How does a binder grip a surface built largely from small polar groups and long, flexible charged side chains? This site on a bacterial transcriptional regulator of the ArsR family offers serines, histidines, lysines and an arginine across a helix and the neighbouring strands, with only a few nonpolar residues among them.

The target sequence: MREHLSPEEIKVFQKVIENDSGRSEMVQLFKLLGDNTRLNIITLLTRKEPLCVEDLMKCTGMEQSAISHQLKKLRAHHIVKAEKVGKHVWYSLEDHHVLQLYNLADEHCCEEHS

The starting design, a helical minibinder of 75 residues: PSLAERIKKLSPEEKEKALAILASIIYILFKRGDSEEDQKTIDEISRIQKEVYGDSEEVIVAWDDVMEALVEDDQ

Computed backbone of the complex, before any changes:
Amino acid sequence: MREHLSPEEIKVFQKVIENDSGRSEMVQLFKLLGDNTRLNIITLLTRKEPLCVEDLMKCTGMEQSAISHQLKKLRAHHIVKAEKVGKHVWYSLEDHHVLQLYNLADEHCCEEHS
Amino acid sequence: PSLAERIKKLSPEEKEKALAILASIIYILFKRGDSEEDQKTIDEISRIQKEVYGDSEEVIVAWDDVMEALVEDDQ
């Protein structure tokens, strides 16, 4: 049935948007993932973890400073975690929800639509 | 002469100290924020490191030390 929202429904829906404590974090997450470089790093980590910067540089063709900058951002948002083993730092996915989100997005984007 | 050329002329011991100094600067710039100006400086330092030290293990380790230090200070 096609009906306009009542004044009461409008107030309720406005509160949903206003009181969403997680919406700001969700926006930042999508902005973080909406970068080709960061998405490539996440893609590689979904295939094998942990990975070091040298392997990431070789796979992506990116320079040291570019990879390290992106890893700093990913770590600051708790998407990846870092552990030093021997002389090198190794990175892995920290947030399993990001892996789930990646898999859904990958499935959607790789679906053939007719 | 460029900074890279000046570093290349240093003794091996002084070159090692210069690598550590450059890494310390990268750490300071990373820790204070994400400004576009600081990122350009970090990129330039990375370019100098590559020009002076090549794709050496020393450079990779220096960057890993910076990245670890940022984790230890992440409060």
């Amino acid at each position: 049935m096609r009906e306009h929202l009542s004044p009461e429904e409008i107030k309720v829906f406005q509160k949903v948007i206003e009181n969403d404590s997680g919406r700001s974090e969700m926006v930042q997450l999508f902005k973080l993932l909406g970068d080709n470089t960061r998405l490539n790093i996440i893609t590689l980590l979904t295939r094998k973890e942990p990975l070091c910067v040298e392997d990431l540089m070789k796979c992506t063709g990116m320079e040291q400073s570019a990879i390290s900058h992106q890893l700093k951002k990913l770590r600051a948002h708790h998407i990846v975690k870092a552990e030093k083993v021997g002389k090198h730092v190794w990175y892995s996915l920290e947030d399993h929800h990001v892996l789930q989100l990646y898999n859904l997005a990958d499935e959607h984007c790789c679906e053939e639509h007719s | 002469p460029s900074l890279a050329e000046r570093i290349k002329k240093l003794s091996p011991e002084e070159k090692e100290k210069a690598l550590a100094i450059l890494a310390s600067i990268i750490y300071i710039l990373f820790k204070r924020g994400d400004s576009e100006e600081d990122q350009k400086t970090i990129d330039e330092i990375s370019r100098i490191q590559k020009e002076v030290y090549g794709d050496s293990e020393e450079v990779i380790v220096a960057w890993d030390d910076v990245m670890e230090a940022l984790v230890e200070d992440d409060q």

Every structure and outcome here is computed, so each is a plausible guess from structure prediction and none is a measurement. Each candidate is compared with the parent sequence, the best design up to that point.

What does W63F, in the binder's fourth helix, do?

Result: Computed binding goes down sharply. The tryptophan lies against the target's Q64, S65 and S68, and with phenylalanine the model cannot place the binder reliably. Small serines probably leave room for a broad double ring that a single ring cannot fill. W63 stays.

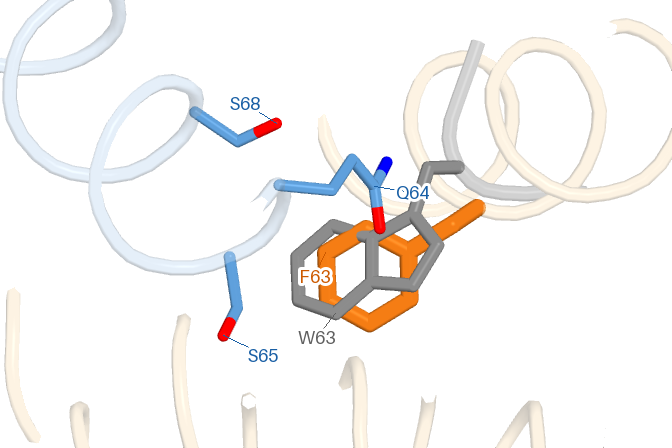
W63F beside the target's Q64, S65 and S68, with the old side chain gray, the new one orange and target residues blue. Throughout, dashed lines are the polar contacts of just the one model drawn; the discussion ignores those that don't recur across predictions.

What about F30W in the second helix with D64Y in the fourth?

Result: This candidate is predicted to bind far worse and is dropped. F30 rests on the target's H69 and K72, while D64 hydrogen-bonds to the target's H88 and touches V89. With both enlarged, no dependable complex emerges. Crowding at either position could be responsible.

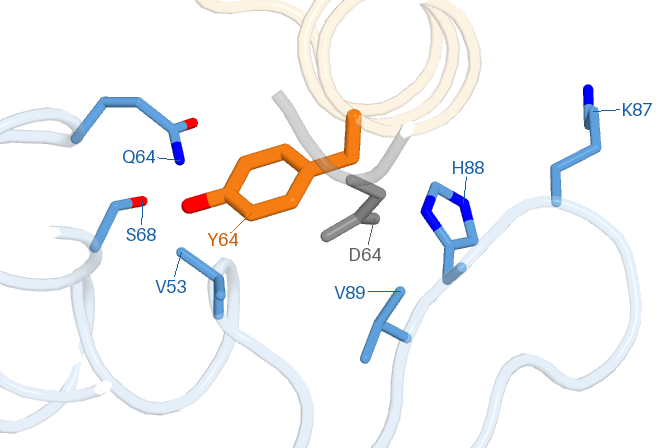
D64Y overlaid on the parent's pose, near the target's K87, H88 and V89.

How do D64R and L70Q, both in the fourth helix, fare?

Result: By the model, the pair is much less likely to bind, and neither mutation is kept. Arginine puts a long positive side chain where a short acid meets the target's H88, and the binder's placement becomes uncertain. L70 only grazes the target's K72 and R75, so D64R is the likelier cause, though it is not isolated.

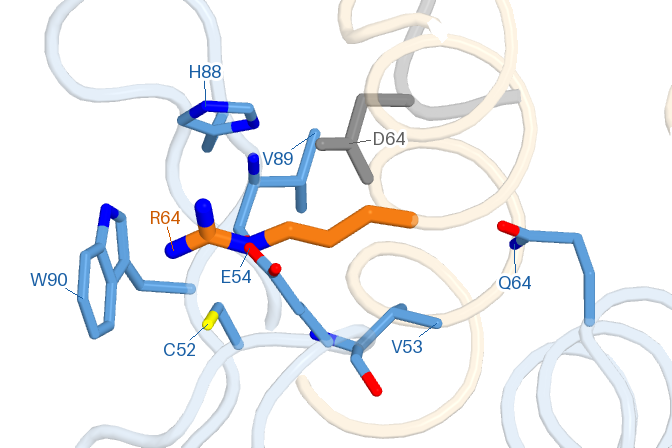
D64R overlaid on the parent's pose, near the target's E54, H88 and V89.

What happens when L70Q accompanies G33W, in a binder loop?

Result: The combination is predicted to diminish binding greatly and is discarded. G33 makes a backbone hydrogen bond with the target's K72, whereas the candidate has no clear docking position. Glycine permits loop shapes that tryptophan may resist, but L70Q could also contribute.

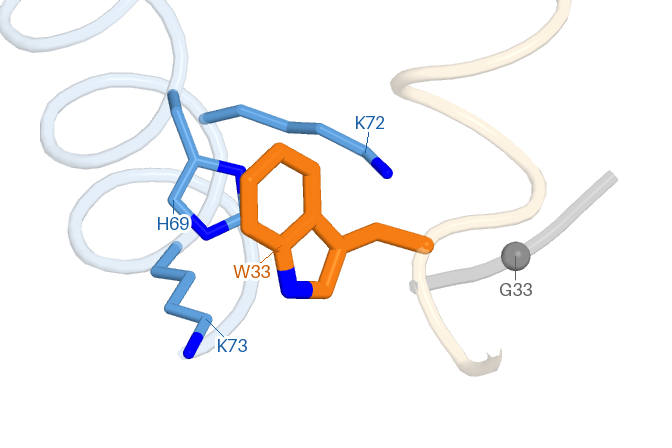
G33W overlaid on the parent's pose, beside the target's H69, K72 and K73.

And D34Q in that loop, together with L70W?

Result: It underperforms badly in silico, leaving the parent sequence unchanged. Neutral glutamine cannot keep D34's salt bridge to the target's K72, and tryptophan adds bulk where leucine makes only glancing contact. The modelled complex is too uncertain to separate these effects.

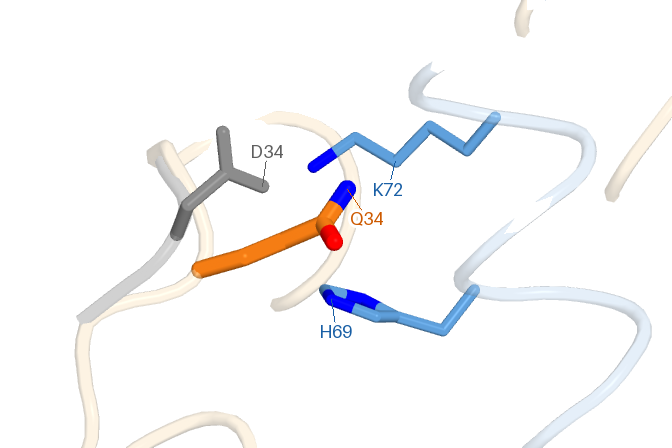
D34Q overlaid on the parent's pose, beside the target's H69 and K72.

What comes of Q39M and I42V in the third helix?

Result: Computed binding goes up, and both mutations enter the parent sequence. Q39 touches and hydrogen-bonds to the target's H69; methionine gives up the bond but keeps the contact. Its flexible, nonpolar chain may suit the histidine ring better. Valine, like isoleucine, just brushes the target's S65, and its share in the gain is unknown.

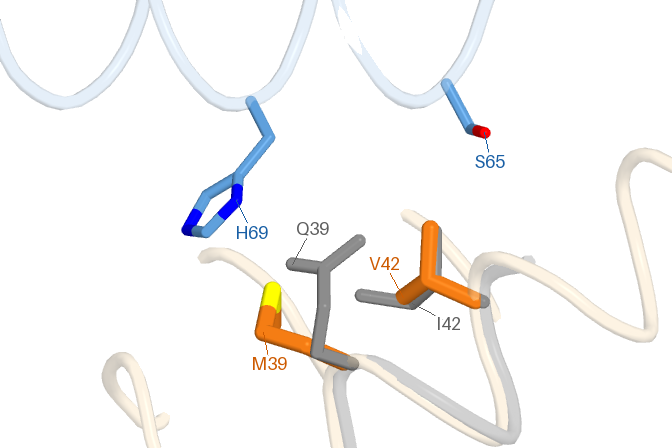
Q39M and I42V with the target's S65 and H69.

How does this parent respond to V42Y plus E68Y in the fourth helix?

Result: It is predicted to bind much worse, so both are rejected. Y42 presses against the target's S65 and hydrogen-bonds to its backbone. Y68 trades a salt bridge with the target's K84 for contact with R75, A82 and V89, including a backbone hydrogen bond to R75. Although binder K50 gains packing against the target's E63, F30 and G33 lose their backbone bonds to the target's K72, and F30 leaves S68. The new contacts may come at the price of shifting the binder.

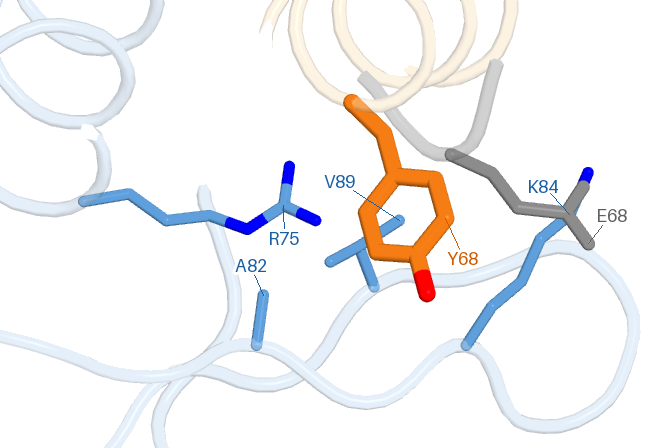
E68Y among the target's R75, A82, K84 and V89.

What is the effect of L70A and D74E, near the binder's C-terminus?

Result: Computed binding falls steeply, and the parent stands. Alanine loses leucine's light touch on the target's R75, and the longer acid switches its salt bridge from R75 to K72. Binder G33 loses its bond to that same lysine, suggesting that E74 may draw it away from the loop.

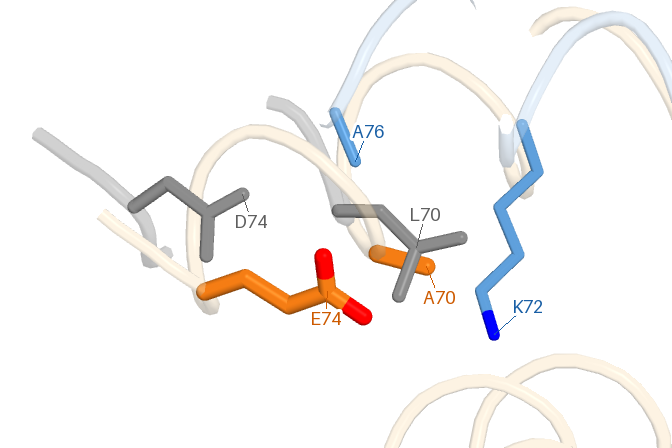
D74E and L70A near the target's K72 and A76, with the old binder overlaid on the new pose.

What if V42H is paired with D64F?

Result: The model finds this candidate far less likely to bind, and it is set aside. Phenylalanine cannot reproduce D64's hydrogen bond to the target's H88, and histidine brings a larger, polar group near the target's S65. Either might explain why no convincing binding arrangement appears.

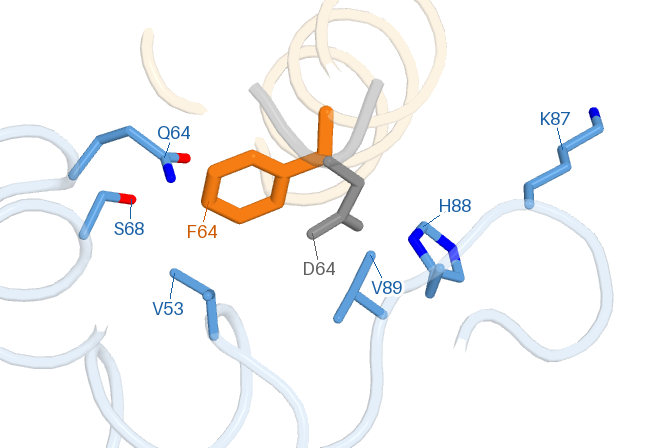
D64F overlaid on the parent's pose, near the target's K87, H88 and V89.

What does F30Q do by itself?

Result: It is predicted to diminish binding severely, so F30 remains. In the parent, the ring spans the target's S68, H69 and K72; with glutamine, the binder finds no settled position. A flat nonpolar face probably covers the histidine and the lysine's carbon chain in a way a polar amide cannot.

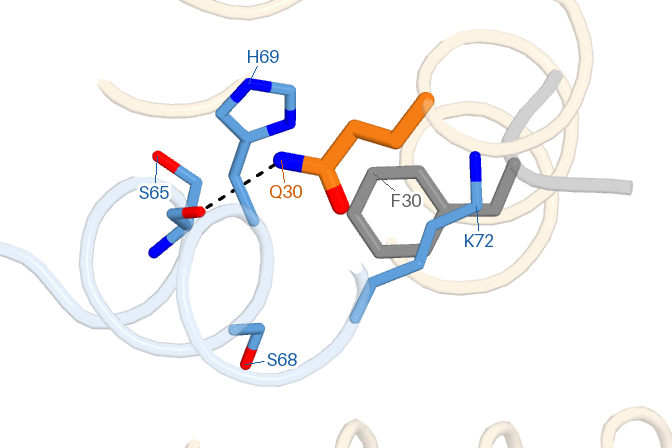
F30Q facing the target's S65, S68, H69 and K72.

How do M39S and W63N perform together?

Result: They underperform by a wide margin in silico and are not retained. Both substitute smaller polar groups, plausibly stripping cover from the target's H69 and from its Q64, S65 and S68. The model offers no trustworthy complex in which to check this.

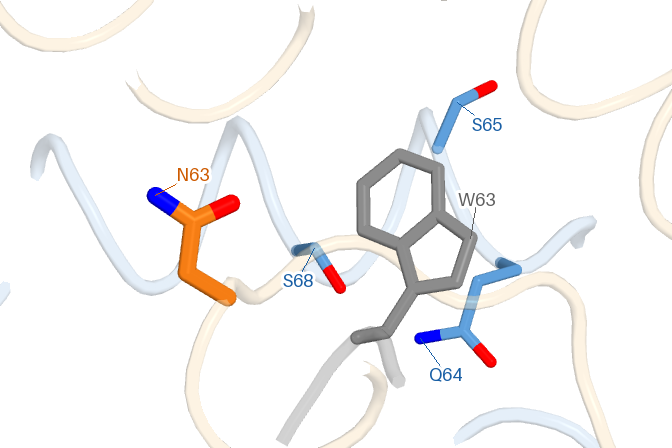
W63N overlaid on the parent's pose, beside the target's Q64, S65 and S68.

What about W63Y alone?

Result: Predicted binding is far worse, and tryptophan is kept. Tyrosine is aromatic and can donate a hydrogen bond, yet the binder's position is poorly defined. This points to tryptophan's size and shape as what suits the target's Q64, S65 and S68.

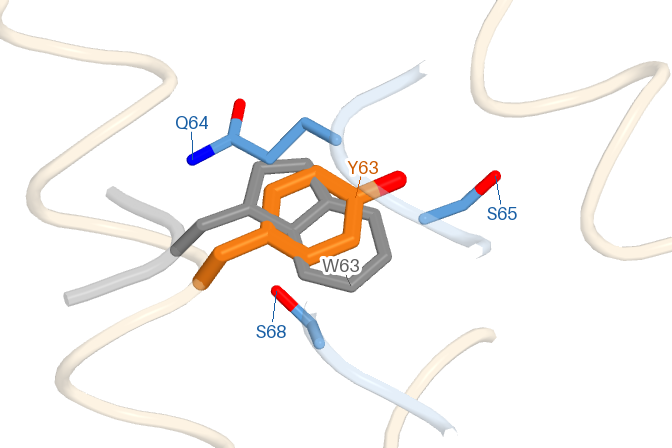
W63Y beside the target's Q64, S65 and S68.

How does M67L, in the fourth helix, turn out?

Result: Computed binding drops a long way, so M67 stays. Methionine reaches the target's S68, L71 and K72, while the shorter, branched leucine misses L71. Binder D64 also loses its hold on the target's H88, which binder E57 now leans against, and F30 parts from the target's S68. Methionine's reach may help seat the whole helix.

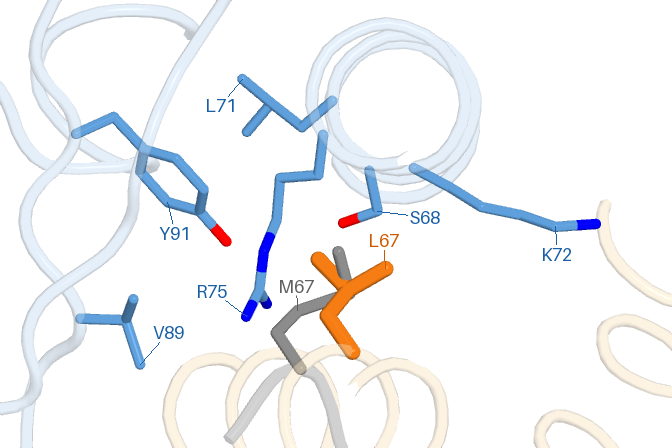
M67L among the target's S68, L71, K72 and neighbouring residues.

What follows from combining D64R with E68L?

Result: The candidate is much less likely to bind, by the model, and is dropped. It removes the acids that engage the target's H88 and K84, and no reliable pose remains. Every replacement of D64 so far fares badly, though always alongside another mutation.

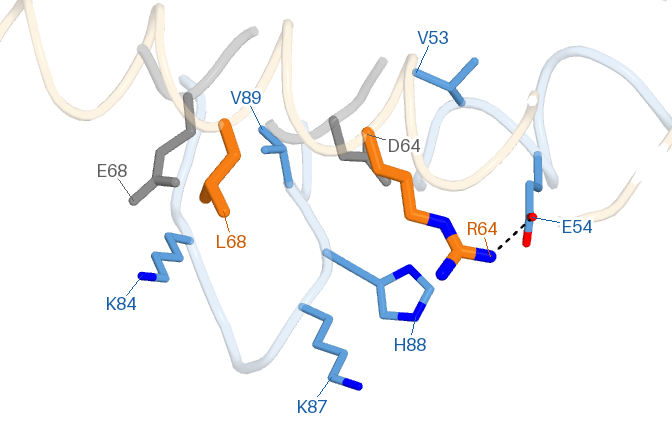
D64R and E68L near the target's K84, K87, H88 and V89.

What do F30L and E68D do?

Result: Together they are predicted to diminish binding heavily, and neither is adopted. L30 keeps its contacts with the target's K72 but not with S68 or H69, and binder G33 loses its backbone bond. D68 still touches the target's K84, without the salt bridge. Each side chain may be too small to do its predecessor's job.

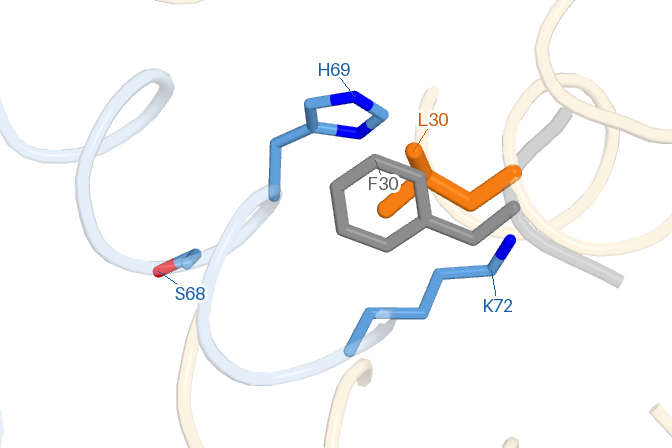
F30L facing the target's S68, H69 and K72.

And W63L?

Result: This candidate strongly underperforms in silico, leaving the parent in place. Leucine supplies nonpolar surface but no broad ring to lay over the target's Q64, S65 and S68, and the model cannot settle on a complex. Hydrophobicity alone appears insufficient here.

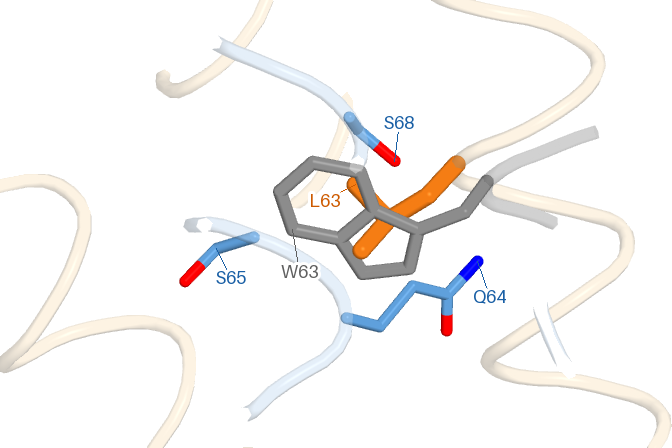
W63L beside the target's Q64, S65 and S68.

How does D43P in the third helix fare with E68V?

Result: Computed binding goes down, and the pair is left behind. Proline, which tends to disturb helices, loses D43's hydrogen bond to the target's S65. Valine touches the target's K84 but cannot pair with its charge. Binder D34 and E57 gain contacts with the target's H69 and H88 respectively, apparently too little compensation when G33 also lets go of K72 and M67 of S68.

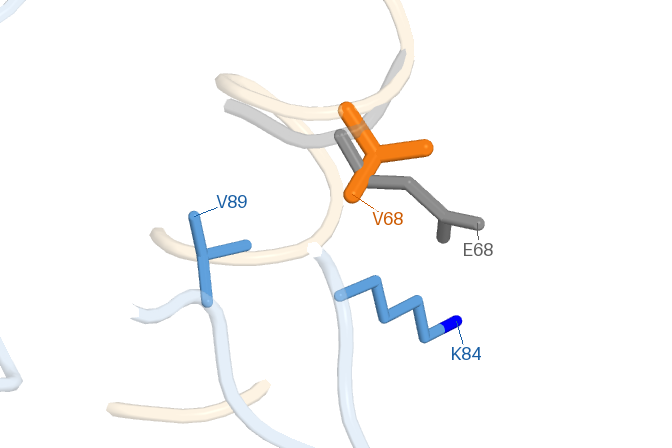
E68V beside the target's K84 and V89.

What happens with I28E in the second helix and E72K in the fourth?

Result: The pair is predicted to boost binding and joins the parent sequence. Neither binder position makes lasting contact with the target before or after, so the contacts do not explain the gain.

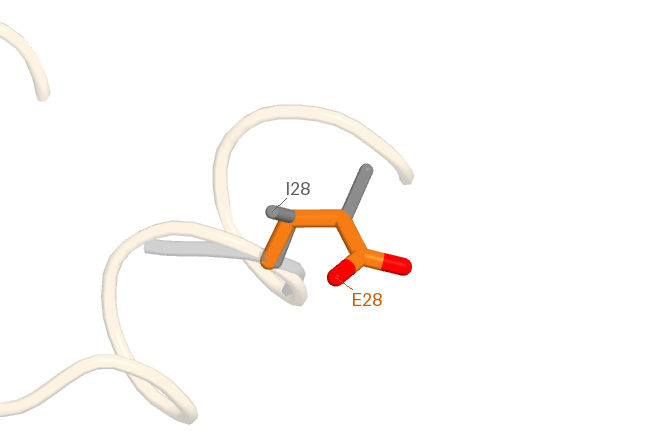
I28E, with no target residue near enough to be drawn.

What does E68W do on this background?

Result: It is predicted to bind better and is kept. Glutamate's salt bridge to the target's K84 gives way to a ring lying across A82, E83, K84 and V89. Broad coverage of these strands seems to outweigh the lost charge pair. The earlier substitutions here all come with a second mutation, so they cannot show whether only tryptophan would serve.

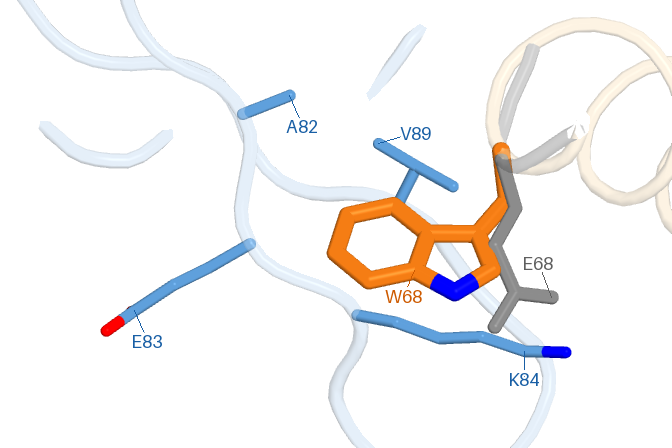
E68W against the target's A82, E83, K84 and V89.

Which design comes out best overall?

The one carrying I28E, Q39M, I42V, E68W and E72K is predicted to bind far better than the start, with a confidently modelled interface.

Its sequence: PSLAERIKKLSPEEKEKALAILASIIYELFKRGDSEEDMKTVDEISRIQKEVYGDSEEVIVAWDDVMWALVKDDQ

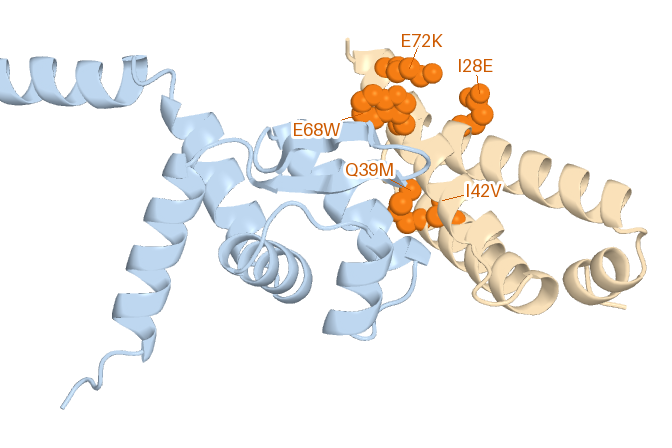
The whole final complex, with the target pale blue, the binder pale orange and side chains that differ from the start as orange spheres.

What does this target want from a binder?

The predictions favor broad or long nonpolar side chains laid over its polar surface. On the target's helix, that means binder W63 over Q64, S65 and S68, binder F30 across S68, H69 and K72, and an unbranched M67 reaching L71. Binder W68 covers the strands, and M39 against the target's H69 is favored at least in company with V42.

Around these, the favored design keeps polar links from binder to target: G33 to K72, D34 now to K73, D43 to S65, K50 to E63, D64 to H88, D65 to K84 and D74 to R75. The predictions argue against smaller residues at binder positions 30 and 63 and against leucine at 67. Less certainly, since the evidence comes from paired mutations, they disfavor bulky or positive residues at 64, rings at 42, proline at 43 and changes that cost the loop its backbone bond to the target's K72.